Mutations in a minibinder designed against flagellar FliJ

The target was the flagellar FliJ protein from Spirochaetales.

Target sequence: MKRFSFNLEKVLTLRKFAEQEAKIELGRAVGVLSEIERHIVSVAQERFIAASNQFSPENSAAMIQQYMFYLLRLDATRDQLLKDAAQAELKVEQAREVFLEASRDRKVLDKLKEKRAAEYRKEMLDAEGKALDDIASGRLARQLADA

Starting binder sequence: MEELKKKINGHLEQLGDSLEWVIDIAKYTGKTSDSIVDNVLEKLADLVMDDLRKEVKKHAKDEGLTPEEAEELLKILEKEVRKQLKNAKKELKK

The structures and outcomes below are computed predictions, best read as plausible estimates rather than measurements.

The first mutant carried L47→F in the binder's second helix and scored far above the starting design. The leucine had reached only target Q45, whereas the phenylalanine also lay against F48 and I49, suggesting that the larger ring covered this hydrophobic patch better. The pose shifted as well. Binder H11, Q14 and I36 picked up target F48, A51 and L33, respectively, while binder D17 left F48, I36 left A85 and S35 lost its hydrogen bond to E89. This mutant became the running best.

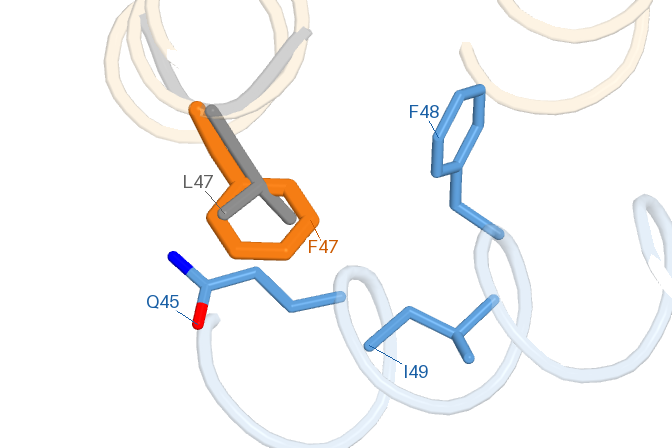
L47→F with the old binder laid onto the new pose, showing the old side chain in gray, the new one in orange and target Q45, F48 and I49 in blue. Only one of the repeated predictions is pictured each time, with dashes for its possible hydrogen bonds; the text counts only contacts that most of the models share.

I25→Q, in the binder's first helix, scored above the running best and was carried forward. The glutamine kept the isoleucine's contacts with target R78 and L82 and added D79. A longer side chain with a polar tip plausibly suited a surface where charged residues adjoin a leucine. Elsewhere, binder S18 came against target F48, and binder L44 against Q45.

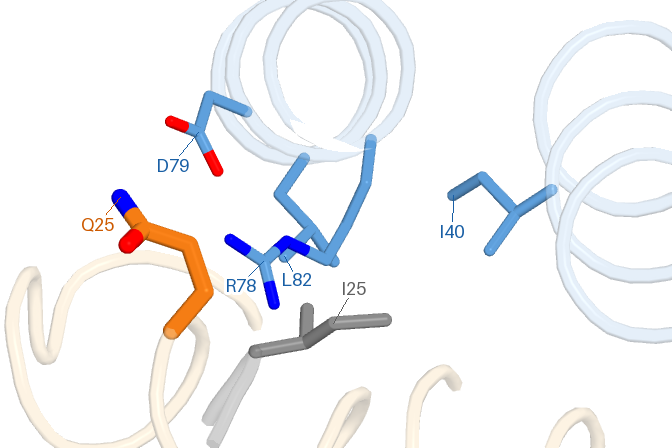
I25→Q with target I40, R78, D79 and L82.

A mutant combining G10→H, Q14→V and V48→A scored about level with the running best and was not kept. In the first helix, H10 made a hydrogen bond to the backbone of target S52, where the glycine had made no lasting contact. V14 retained the packing on target F48, A51 and S52 but could not form the glutamine's hydrogen bond to R47. In the second helix, A48 still touched target F48, which binder L44 now reached too. Gains and losses may have cancelled, or each may have been small.

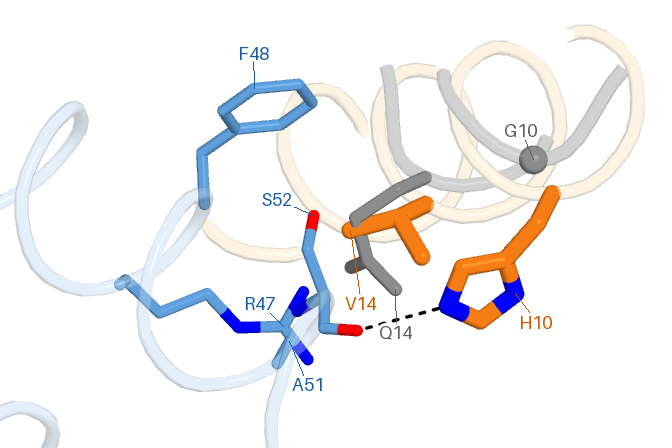
Q14→V and G10→H with target R47, F48, A51 and S52.

With L15→F in the first helix, the score was essentially unchanged, and the leucine was retained. Both side chains only grazed target F48, so the ring found no new surface to cover. Binder W21 gained packing on target D75, and binder S18 lost its contact with F48.

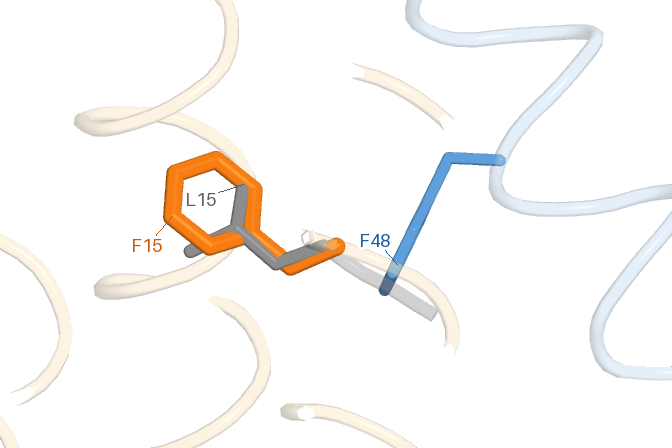
L15→F with target F48.

T29→I, toward the end of the first helix, also scored on a par with the running best. The threonine had no persistent target contact, while the isoleucine rested on target L82 and K83, and binder S33 gained a backbone hydrogen bond to E89. These additions brought no evident benefit, for reasons the contacts did not reveal, and the mutation was dropped.

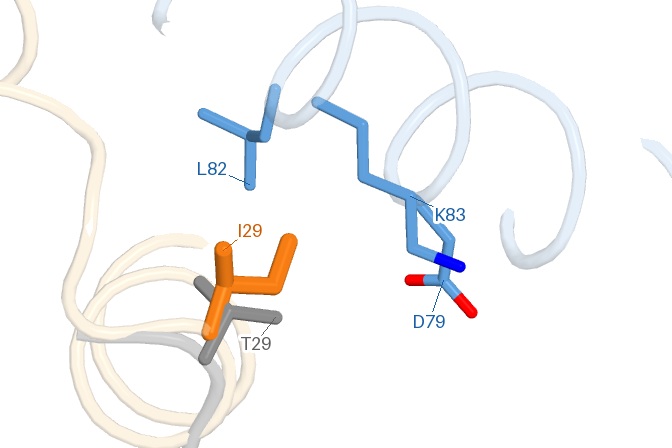
T29→I with target D79, L82 and K83.

H11→M, in the first helix, scored neither above nor below the running best and was set aside. The histidine had packed against target F48, which the methionine merely brushed. That particular contact therefore appeared to contribute little.

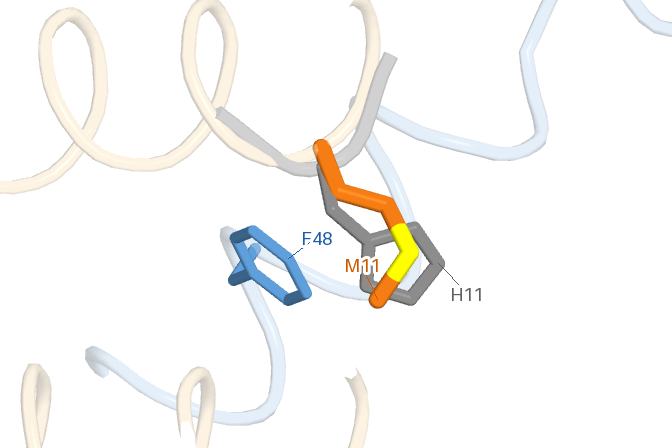
H11→M with target F48.

The mutant with L15→Q, V22→I and K43→R scored far below the running best and was discarded. In the first helix, Q15 lost the leucine's faint contact with target F48, and I22 packed on I40 where the valine had skimmed A44. In the second helix, R43 gave up the lysine's packing on target V41 for a salt bridge with E37. The pose moved, bringing binder W21 against target D75 and binder L44 against V41, but pulling H11 off target F48 and Q14 off A51 and S52. The new salt bridge did not rescue the design, and no single mutation could be blamed.

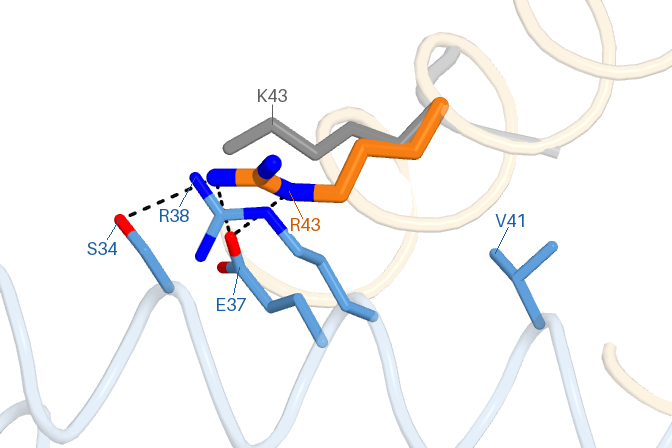
K43→R with target S34, E37, R38 and V41, the old binder laid onto the new pose.

K31→R, L44→F and F47→Y together scored below the running best and were not adopted. In the loop between the binder's first two helices, K31 had hardly touched target A86, and R31 sat near the likewise positive K83. F44 added target F48 to the leucine's contacts with A44 and Q45, while Y47 kept Q45 and F48 but lost I49. Binder W21 and V40 gained packing on target D75 and E37, respectively, but S18 lost its hold on R47 and F48, and N39 its hydrogen bond to E37. Charge repulsion, crowding by the added ring or a hydroxyl beside a hydrophobic patch could each have contributed.

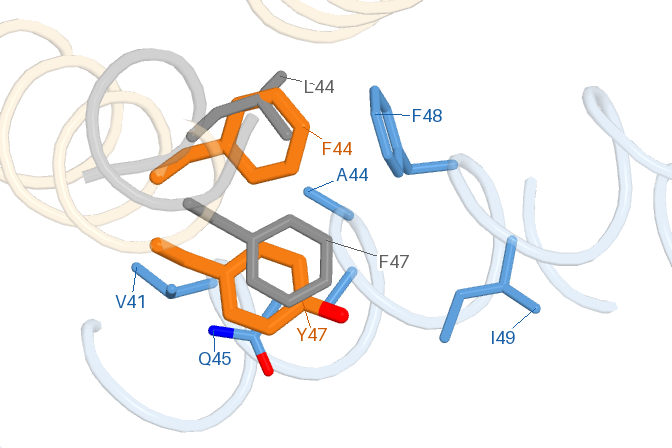
L44→F and F47→Y with target V41, A44, Q45, F48 and I49.

V48→E, in the second helix, scored far below the running best and was rejected. The valine had packed on target F48, whereas the glutamate made no stable contact, probably because a carboxylate is costly to bury against an aromatic ring. The binder shifted, losing the contacts of H11 with target F48 and of Q14 with A51 and S52. Binder D17 returned to target F48, W21 packed on D75 and S35 again hydrogen-bonded to E89, all features of the starting pose. Since alanine had been tolerated here in an earlier combination, the charge or length of glutamate seemed a likelier cause than the loss of valine itself.

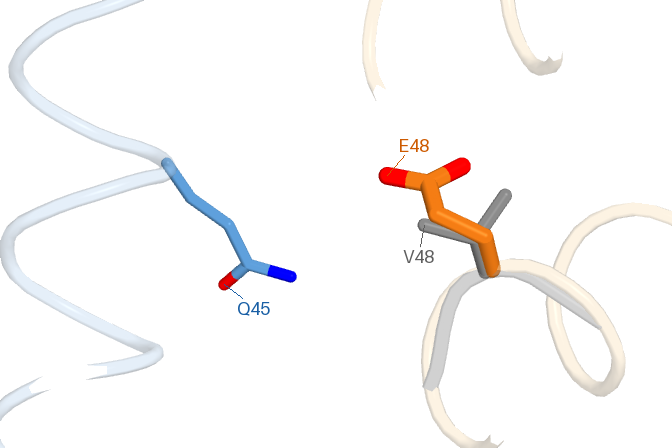
V48→E with target Q45, the old binder laid onto the new pose.

The next mutant, K31→E, T32→I and N39→T, roughly matched the running best in score and did not replace it. E31 stayed at the fringe, just brushing target A86 and E89. Also in the loop, I32 packed on target A85 in place of the threonine's packing and backbone hydrogen bond with L82. In the second helix, T39 still touched target E37 but lacked the asparagine's hydrogen bond, while binder S33 gained a backbone hydrogen bond to E89. Neither lost bond appeared essential in this combination.

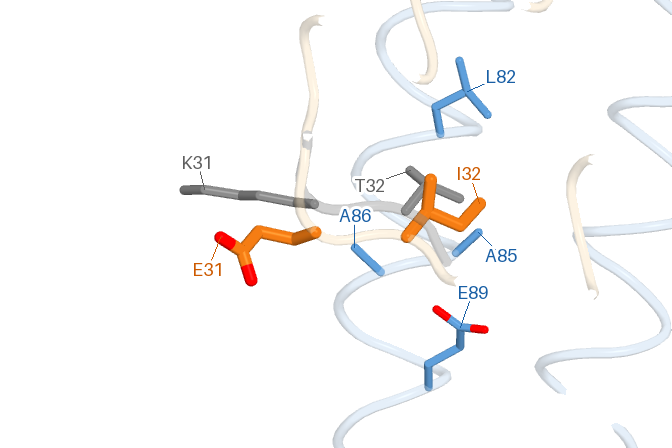
T32→I and K31→E with target L82, A85, A86 and E89.

Q25→L, S33→Q and V48→Y, made together, scored far below the running best and were abandoned. The mutant could not be placed reliably on the target, so its contacts could not be read. The original binder residues had served separate parts of the site, with Q25 on target R78, D79 and L82, S33 hydrogen-bonded to E89, and V48 on F48. A tyrosine too bulky for position 48 would fit the other results there, but either accompanying mutation could also have been responsible.

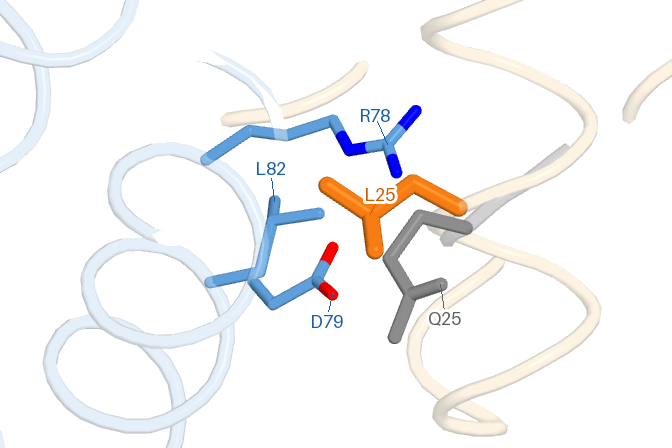
Q25→L with target R78, D79 and L82, the mutant laid onto the earlier design's pose.

A mutant bearing S18→T, T32→V and I36→L scored above the running best and took its place. In the first helix, T18 preserved the serine's hydrogen bond to target R47 and packed on A44 and R47 instead of F48. In the loop, V32 lost the hydrogen bond to the backbone of target L82 but packed on both L82 and A86. Early in the second helix, L36 kept target L33 and added E89, to which binder S33 gained a backbone hydrogen bond. These modest changes in shape may have made for a closer fit, although none was tested alone.

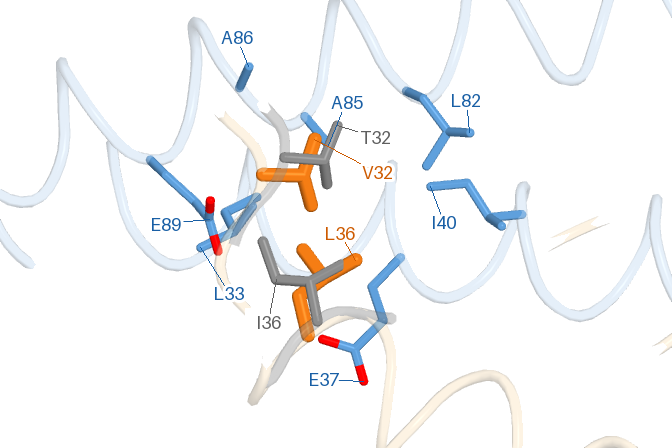
I36→L and T32→V with target L33, E37, I40, L82, A85, A86 and E89.

I76→E, in the binder's third helix, left the score about where it was and was not retained. Neither residue made sustained contact with the target, which probably explained why so large a chemical change mattered so little.

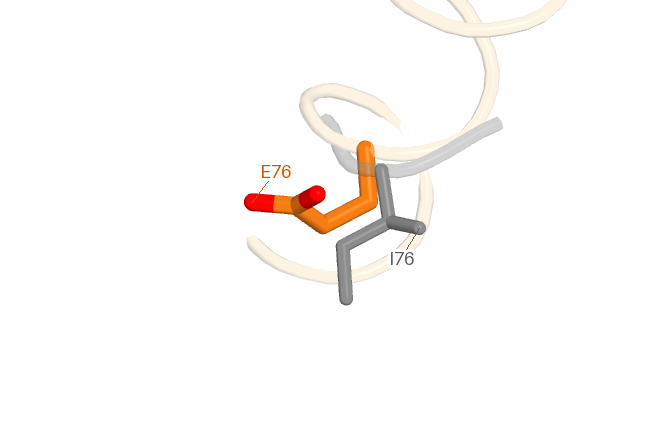
I76→E, with no target residue near enough to be drawn.

Q14→M scored much the same as the running best, which kept its glutamine. The methionine lost the hydrogen bond to target R47 but stayed on F48 and A51 and extended to S52. Either the extra packing made up for the bond, or the bond had mattered little.

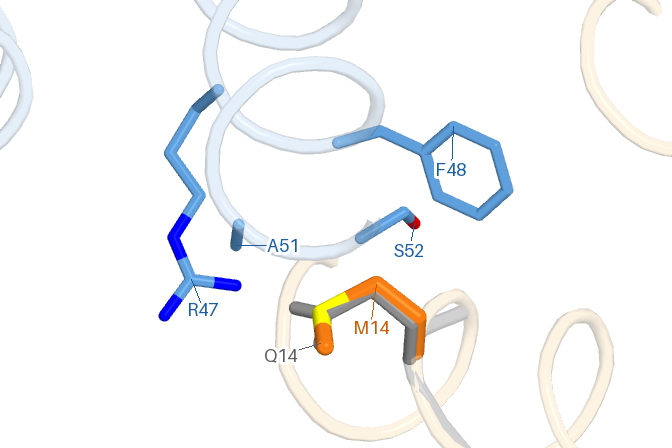
Q14→M with target R47, F48, A51 and S52.

Q14→V, this time alone, likewise scored level with the running best and was not carried forward. The valine packed on target F48 and A51 and gained nothing in exchange for the hydrogen bond to R47. Together with the methionine result, this suggested that the bond was dispensable and that several shapes could supply the packing.

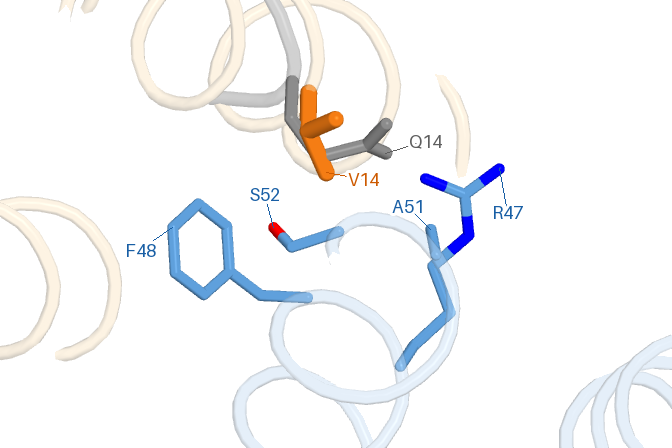
Q14→V with target R47, F48, A51 and S52.

For D51→E, in the second helix, the score showed no real change, and the aspartate stayed. Both acids made only marginal contact with target F48, and binder L44 lost its packing on Q45. Unlike position 48, this more peripheral position accommodated a negative charge.

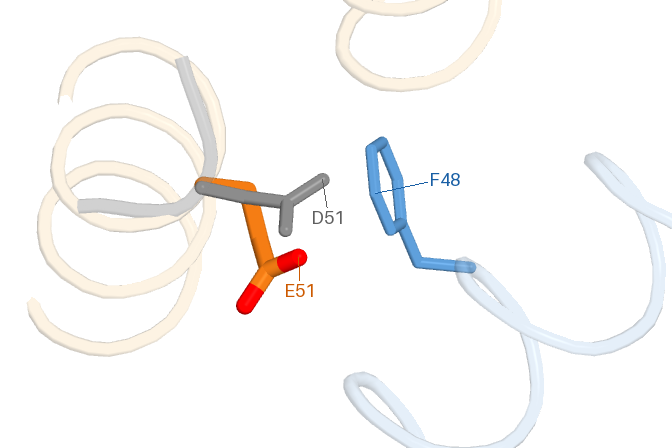
D51→E with target F48.

T18→D scored far below the running best and was discarded. The threonine had packed on target A44 and R47 and hydrogen-bonded to R47, whereas the mutant had no dependable predicted pose. An aspartate might have been expected to pair with that arginine. The likelier reading was that this closely packed spot accepted a small neutral side chain, such as serine or threonine, but not a partly buried charge.

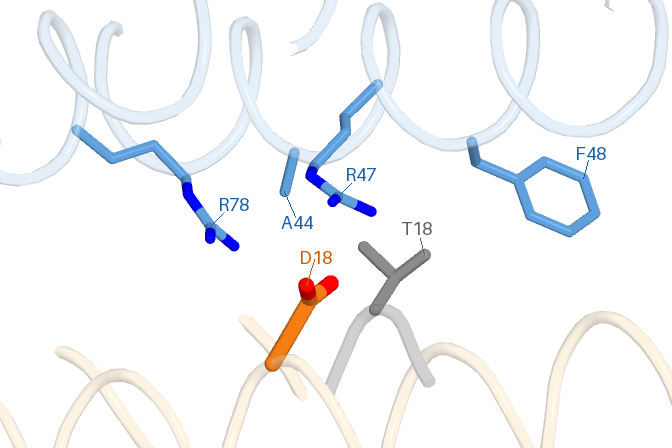
T18→D with target A44, R47, F48 and R78.

The combination of V48→A, D51→E and L74→V scored about even with the running best and was not adopted. A48 maintained the contact with target F48, and E51 now packed on F48 and I49, perhaps using room freed by the alanine. Binder position 74, in the third helix, stayed clear of the target with either side chain.

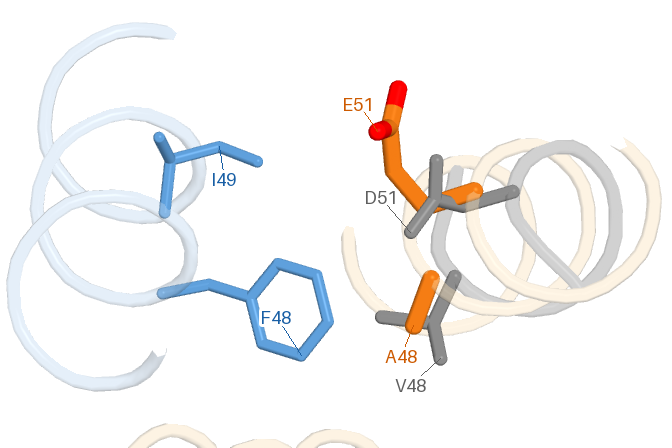
D51→E and V48→A with target F48 and I49.

The best design overall carried L47→F, I25→Q, S18→T, T32→V and I36→L. It scored far above the starting design, and its interface was predicted with confidence.

Final binder sequence: MEELKKKINGHLEQLGDTLEWVIDQAKYTGKVSDSLVDNVLEKLADFVMDDLRKEVKKHAKDEGLTPEEAEELLKILEKEVRKQLKNAKKELKK

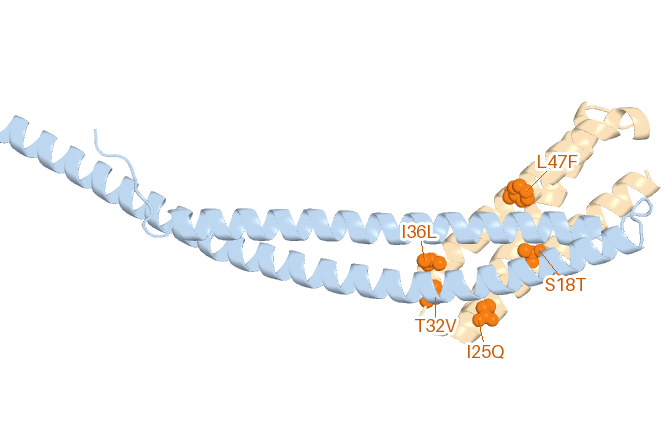
The whole final complex, with the target in pale blue, the binder in pale orange and the side chains that differ from the start as orange spheres.

The predictions favored a binder that covered the target's hydrophobic patch around F48 and I49, with phenylalanine at binder position 47 and a small nonpolar residue, valine or alanine, at 48. In the middle of the site they favored a small, neutral hydrogen-bonding residue at 18, against target A44 and R47, and glutamine over isoleucine at 25, against R78, D79 and L82. Binder W21 lay across target V43, A44, R47, L74 and R78 and hydrogen-bonded to D75 and R78. It appeared central, though it was never mutated. At the far end, the favored design placed V32 on target L82 and A86 and L36 on L33 and E89, with S33 hydrogen-bonded to E89. Binder N39, V40, K43 and L44 lined the target helix from E37 to Q45.

Binder positions 11, 14, 29, 51 and 76 tolerated the substitutions tried, and added contacts or a new salt bridge did not guarantee a better design. The clearest thing to avoid was an acidic residue at binder position 18 or 48, even with target R47 close to the former. Tyrosine at 47 or 48 and arginine at 31 or 43 were also suspect, but only as parts of combinations that the predictions disfavored.